# Shaping a minibinder against a putative DNA glycosylase

The target is a putative 3-methyladenine DNA glycosylase from Chloroflexota.

Target sequence: MPIIPRDFYSRPALAVARDLLGCRLVRTQSGTRLAGLILETEAYQGEDDLACHASAGKTPRTSVMYEQPGHAYVYFTYGMHWLLNAVTERAGTPAAVLIRAILPVEGVAVMAKNRPYQAMRPGWTDGPAKLTQALGIDGAFNRLDLCDETGELIIEHGKFLSDDGIEQTPRIGLNAVPEPWRSLPWRFTLREGAINAL

Its site includes a strand-and-loop region bearing F76, Y78, M80, H81 and W82, a mostly helical stretch from N114 to R121, and residues around G139.

The binder is an 85-residue helical minibinder with this starting sequence: DKELKKKYEKEVKKAIEENREELEKVQNKKLDKVEKQEGVKFSDGERKEMIKKGLEEVLDELVDALLAGLIGEKELLEVAKFLLN

Predicted structure:
């Protein structure tokens, strides 16, 4: 499947979040392809979205969101986690898609070494921190160009997915965020039947 | 099983507390690296909260690994340090 081009990411975060489902997230580690099918995403739409990092404005941390789309935004959360986002929309408009879950399909043995204490059990890559650990993604991947065919982190096109296979629900972890942003259905998940058809 | 999970939670909490200084040293070294990578400076309060949250996540991971039979109780400190690094 071909690498996803930059104009795919130049679209609104909601469109990108939906269309990334079933696409192949690929990390090259020491010459080995590690790949997972994207099962769950969340959209974060700019300075007016109180759940988005950009609601605090442009800072050294968030500046990548304002730059050219199709770049990785990777940040350290409280605790021990790295979270991977794809920057979306035109430069100047801060928006991103959080990748929340993958199904491992290539390089699974290497992923198991990266996440050895949960390897290959149900759900071992079904969280945003779980998948970055499995792929070995950390802060060194921040700002990488996802559209660089020779890069260590890219996304490849997936199969077409009908709306029937996709569930929209509220984003996770927003208990402190006021309405309407807490309840907006900006989390996109492949239903189990659609996953099995991949 | 709920009873086995509670047993392991107790054991992991004990192991973390007995080794807290060593684990926090690993966490602080990691946070120093993150500050350099991201060009930020965490306040003392932010650092303390990150250390607390990191140990809570390690507890959950270790309990899951014990329940799955992937590690034994003798490996708790080594695995905790791996997860925090």
């Amino acid at each position: 499947m071909p690498i996803i081009p930059r104009d795919f990411y130049s679209r609104p975060a909601l469109a990108v979040a939906r269309d990334l489902l079933g696409c192949r997230l690929v990390r090259t580690q020491s010459g080995t392809r590690l790949a997972g099918l994207i099962l769950e995403t969340e959209a974060y739409q700019g300075e007016d979205d109180l759940a988005c990092h950009a609601s605090a404005g442009k800072t050294p941390r968030t500046s990548v969101m304002y730059e050219q789309p199709g770049h990785a935004y990777v940040y350290f959360t409280y605790g021990m986690h790295w979270l991977l986002n794809a920057v979306t929309e035109r430069a100047g408009t801060p928006a991103a898609v959080l990748i929340r879950a993958i199904l491992p399909v290539e390089g699974v043995a290497v992923m198991a070494k990266n996440r050895p204490y949960q390897a290959m059990r149900p759900g071992w890559t079904d969280g945003p921190a779980k998948l970055t650990q499995a792929l070995g993604i950390d802060g060194a991947f921040n700002r990488l160009d996802l559209c660089d065919e020779t890069g260590e982190l890219i996304i490849e096109h997936g199969k077409f997915l009908s709306d029937d296979g996709i569930e929209q629900t509220p984003r996770i972890g927003l208990n402190a965020v006021p309405e309407p942003w807490r309840s907006l259905p900006w989390r996109f998940t492949l239903r189990e039947g659609a996953i099995n058809a991949l | 099983d709920k009873e086995l999970k509670k047993k392991y939670e107790k054991e992991v909490k004990k192991a973390i507390e007995e080794n807290r200084e060593e684990l926090e040293k690993v966490q602080n070294k990691k946070l120093d690296k993150v500050e350099k990578q991201e060009g930020v400076k965490f306040s003392d309060g932010e650092r303390k909260e990150m250390i607390k949250k990191g140990l809570e996540e390690v507890l959950d991971e270790l309990v899951d690994a014990l329940l799955a039979g992937l590690i034994g109780e003798k490996e708790l400190l080594e695995v905790a340090k791996f997860l925090l690094n």

All structures and outcomes here come from computer prediction, with nothing measured in an assay. Each round modifies the best design so far and is compared with it. Residues below belong to the binder unless marked as the target's.

## Round 1

Q: V34, in helix 1, rests against target F76 and W82. Would V34F help or hurt the predicted interaction?

A: Hurt, badly. The variant cannot be placed reliably on the target. A rigid ring may not fit beside those two aromatics while the binder sits as it does.

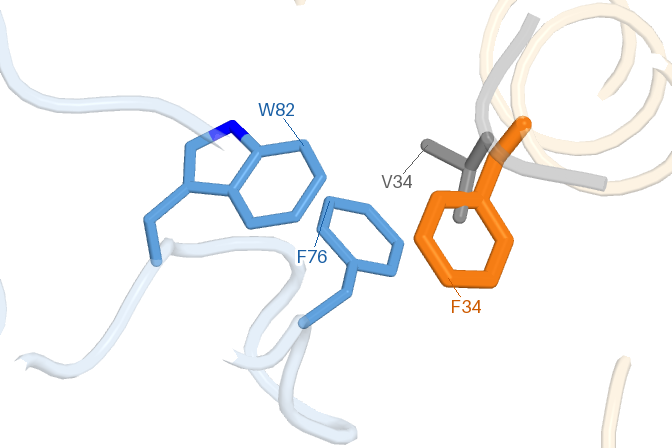
V34F beside target F76 and W82, with the old side chain gray, the new one orange and target residues blue. Here and below, any dashes link polar atoms that lie close in one sampled model; the description keeps to bonds found in a majority of the models.

## Round 2

Q: V34 touches target F76 and W82, while V58 in helix 2 touches target M80. What are V34Y and V58W together likely to do to binding?

A: Likely nothing. Y34 keeps both aromatic partners, W58 meets target A129, and the binder shifts, bringing Q27 and K30 onto target M80 as E57 leaves it. The shift may be what makes room for the tyrosine.

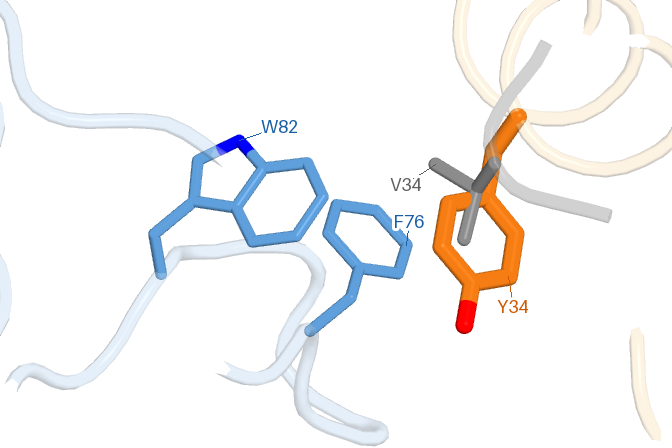
V34Y with target F76 and W82.

## Round 3

Q: V34L alters the same contact with target F76 and W82, and I71Y replaces a loop residue lying against target Y117. Is predicted binding stronger or weaker?

A: Much weaker. No dependable binding arrangement emerges. Both side chains grow, so crowding is plausible, but neither can be blamed alone.

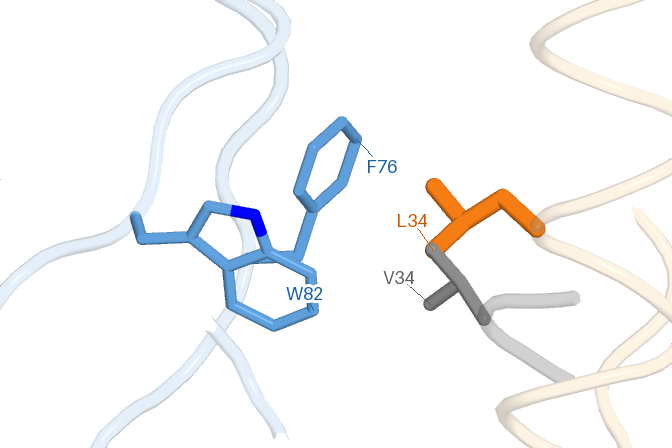
V34L with target F76 and W82.

## Round 4

Q: A65, in helix 2, just grazes target Y117 and Q118. Is the A65S variant expected to be a stronger binder than the best design so far, or a weaker one?

A: Neither; it is predicted to bind equivalently. Serine hydrogen-bonds to target Q118, which perhaps only repays the cost of taking its hydroxyl out of water.

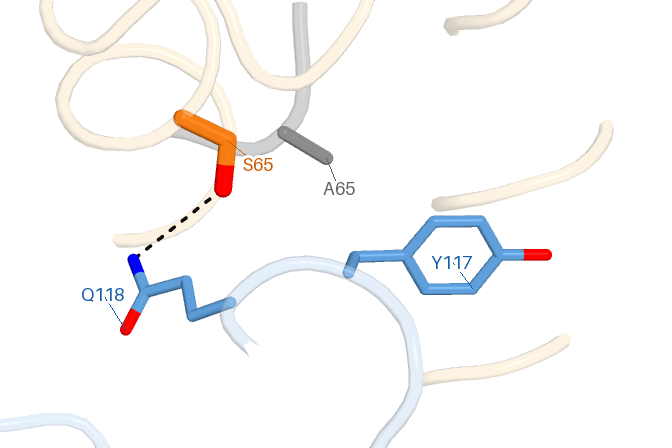
A65S with target Y117 and Q118.

## Round 5

Q: A68, in helix 2, sits against target R121. Judge A68Y: does predicted binding drop?

A: No, it holds steady. Tyrosine keeps the contact, and D64 gains a salt bridge to the same arginine. Such pairings may be worth little when water competes for them.

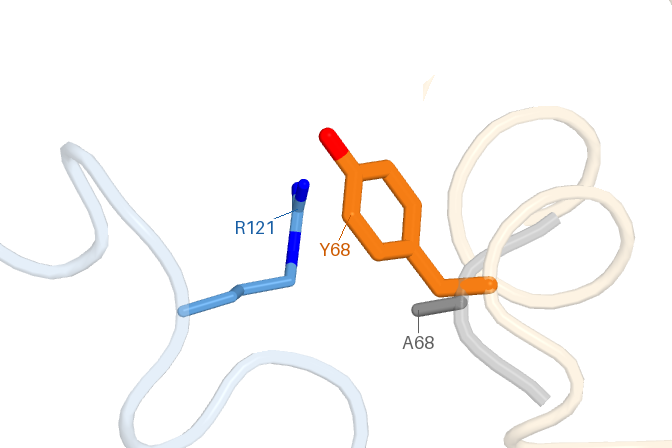
A68Y with target R121.

## Round 6

Q: Y8, in helix 1, makes no consistent contact with the target. Would Y8L help or hurt the modelled interaction?

A: Neither, really. Leucine also stays clear of the target, which probably explains the indifference.

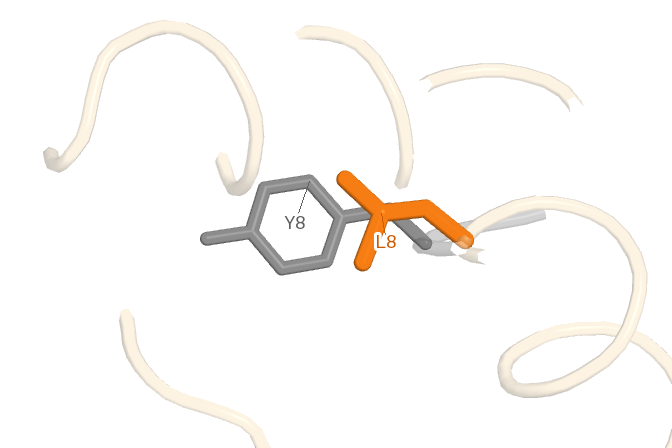
Y8L, with no target residue near enough to draw.

## Round 7

Q: V79, in helix 3, leans on target Y117. What is V79F likely to do to binding?

A: Likely diminish it. The binder's position becomes uncertain. A space that suits valine may be too tight for a phenyl ring.

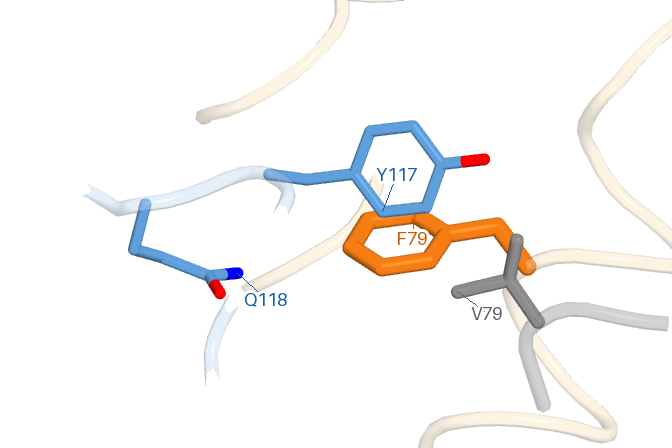
V79F with target Y117 and Q118.

## Round 8

Q: E57, in helix 2, touches target M80 and H81 and hydrogen-bonds to the latter. Loop residue L70 touches target Y117 and Q118. With E57D and L70A, is predicted binding stronger or weaker?

A: Neither; about equal. D57 preserves glutamate's contacts, A70 keeps only target Y117, and L84 picks up target M80. The shorter side chains seem to retain enough of the original interactions.

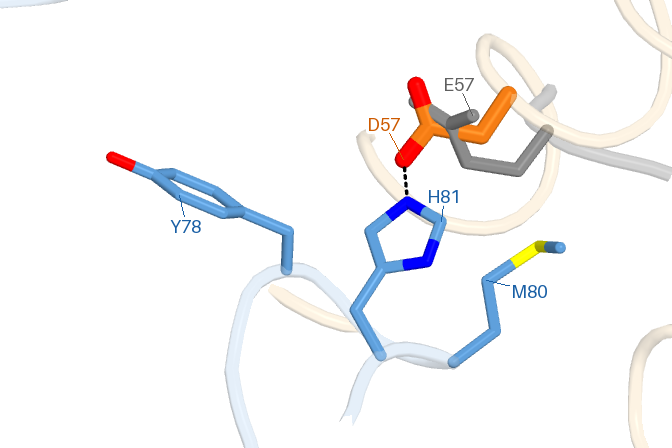
E57D with target Y78, M80 and H81.

## Round 9

Q: D64, in helix 2, brushes target Q118. Does D64G make a stronger predicted binder or a weaker one?

A: Neither; the two come out alike. The glycine backbone hydrogen-bonds to target R121, while E49 reaches target Y78 and L84 target M80. The aspartate side chain appears dispensable.

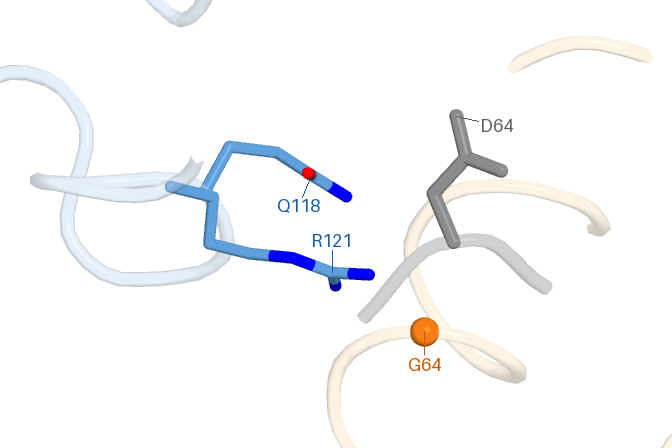
D64G with target Q118 and R121.

## Round 10

Q: In helix 2, E57 contacts target M80 and H81, and E61 forms a salt bridge with target R115. Judge E57Y with E61W: does computed binding drop?

A: Yes, it drops, and no trustworthy placement remains. Trading two acids for large aromatics could remove polar pairings or cause crowding, though their separate effects are unknown.

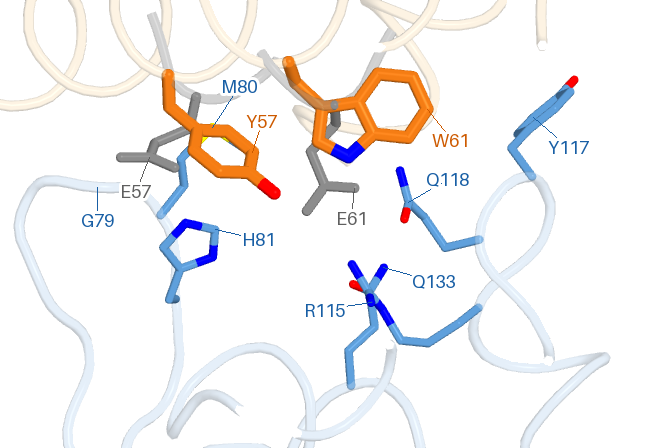
E57Y and E61W with target residues including M80, H81 and R115.

## Round 11

Q: G54, in helix 2, lightly touches target G79 and M80. Would G54L help or hurt the predicted interaction?

A: Hurt, severely. The binder finds no settled position. Having no side chain probably lets glycine bring the helix close to the target loop, where leucine would collide.

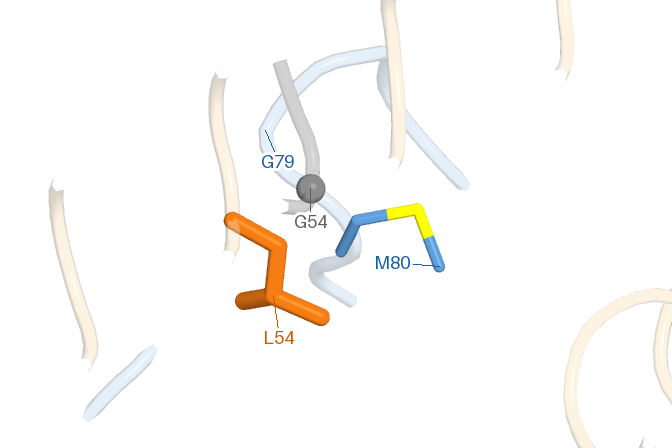
G54L with target G79 and M80.

## Round 12

Q: V34 still lies against target F76 and W82. What is V34A likely to do to binding?

A: Likely enhance it, and V34A is carried forward. Alanine retains both partners. Q27 and K30 now touch target M80, with K30 also hydrogen-bonding to its backbone, while E57 and V58 leave it and A68 leaves target R121. The small methyl group may let helix 1 settle more snugly. Similar Q27 and K30 contacts bring no gain in round 2, so they are unlikely to be the whole explanation.

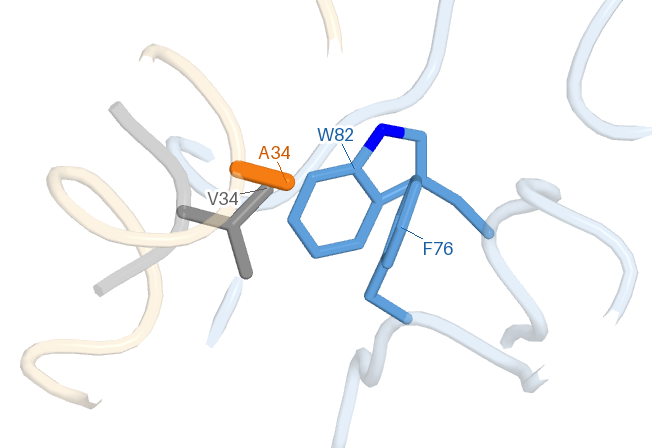
V34A with target F76 and W82.

## Round 13

Q: In helix 1, L31 now touches target F76 and M80, and A34 touches target F76 and W82. Pick the word for predicted binding with L31S and A34W: stronger or weaker?

A: Weaker, by far. The complex has no reliable arrangement. Serine gives up hydrophobic surface and tryptophan adds considerable bulk, and either could be responsible.

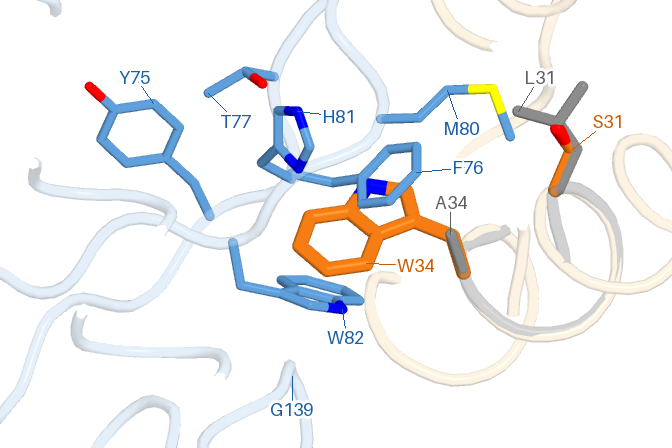
A34W and L31S, laid onto the earlier design's pose, with target residues including F76, M80 and W82.

## Round 14

Q: A65, in helix 2, now only skims target Y117. Which describes the A65L variant: a stronger predicted binder than the best design so far, or a weaker one?

A: A stronger predicted binder, so A65L joins V34A. Leucine nestles against target Y117 and Q118. L70 moves from target Y117 to target R121, and E46 loses target Y78. Given serine's neutral result, filling this gap with nonpolar surface seems more useful than adding a hydrogen bond.

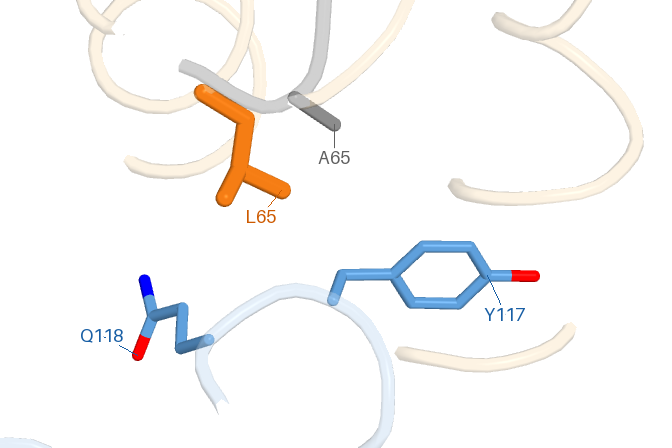
A65L with target Y117 and Q118.

## Round 15

Q: M50, in helix 2, contacts target Y78 and M80. Judge M50F: does modelled binding drop?

A: No, it holds steady, and the substitution is not kept. The ring meets target F76, T77 and Y78. Among other changes, E38 gains a salt bridge to target R61 while E61 loses its own to target R115, so gains and losses may cancel.

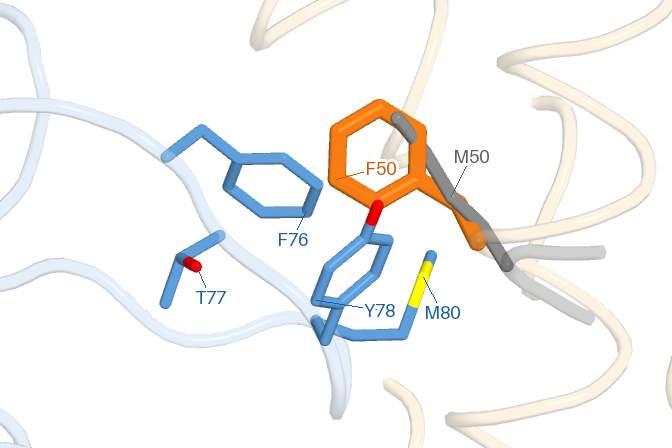
M50F with target F76, T77, Y78 and M80.

## Round 16

Q: E49, in helix 2, rests on target Y78. Would E49R help or hurt the predicted interaction?

A: Neither, really. Arginine makes no lasting target contact, suggesting that neither the original contact nor its negative charge matters much.

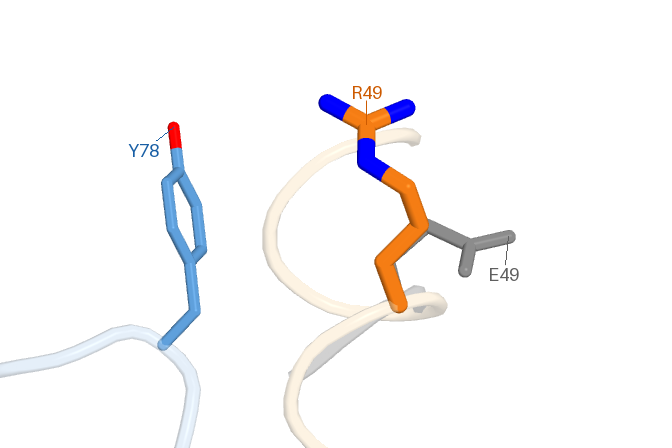
E49R with target Y78.

## Round 17

Q: Loop residue F42 touches target F76. E61 has a salt bridge to target R115 and a hydrogen bond to target Q118. What are F42Y and E61D likely to do to binding?

A: Likely nothing. Y42 only grazes target F76, and the shorter D61 loses both partners. Those polar links appear expendable, so losing that salt bridge probably does not explain round 10 alone.

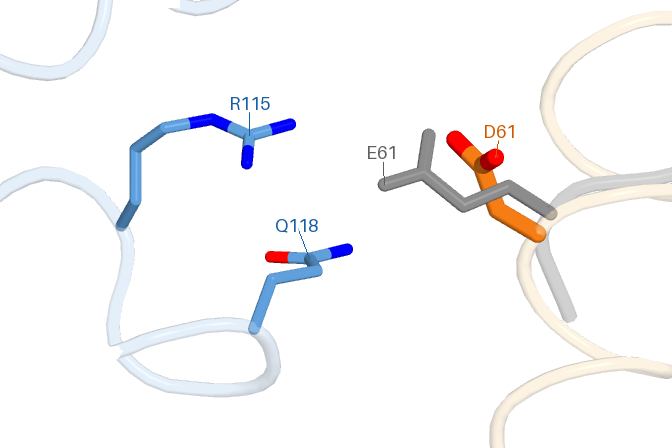
E61D with target R115 and Q118.

## Round 18

Q: E38, in helix 1, touches target F76 and W82 and hydrogen-bonds to the former's backbone. M50 touches target Y78 and M80. With E38L and M50F, is predicted binding stronger or weaker?

A: Stronger, and both are kept. L38 lies against target W82 and N142, and F50 against target F76, T77 and Y78. Losses include the salt bridge from K33 to target D138. Since M50F alone is neutral, E38L makes the difference, by itself or in concert with F50. Leucine plausibly suits these aromatic surroundings better than a charged group does.

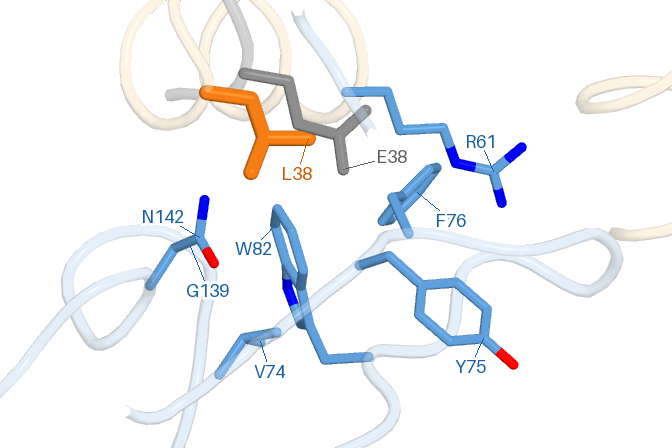
E38L with target residues including F76, W82 and N142.

## The resulting design

The best design overall carries V34A, E38L, M50F and A65L. Its interface is modelled with confidence, and its predicted binding is far better than the starting design's.

Final sequence: DKELKKKYEKEVKKAIEENREELEKVQNKKLDKAEKQLGVKFSDGERKEFIKKGLEEVLDELVDLLLAGLIGEKELLEVAKFLLN

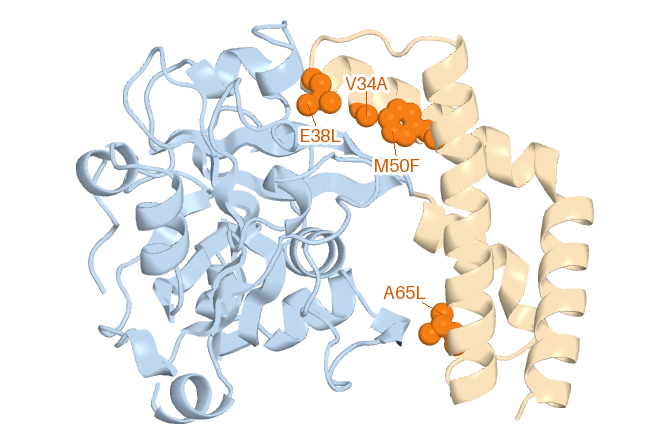
The final complex, with the target pale blue, the binder pale orange and side chains that differ from the start as orange spheres.

## What this target wants

The predictions favor well-fitted nonpolar side chains on two patches. Around target F76, Y78, M80 and W82, the interface rests on L31, a small A34, a hydrophobic L38, F42 and phenylalanine at 50, where methionine does equally well before E38L. K30 adds a hydrogen bond to the target's backbone, and an acid at 57 bonds to target H81. Around target Y117, the predictions favor leucine at 65, alongside I71, V79 and F82.

They disfavor bulk at 54 and 79. Enlarging 34 also fares poorly, except for tyrosine paired with V58W in a shifted pose, and aromatics at 57 and 61 together are best avoided. The changes tried at 8, 49, 64 and 68 matter little. Overall, predicted binding gains more from matching side-chain size to the available space than from extra hydrogen bonds or salt bridges.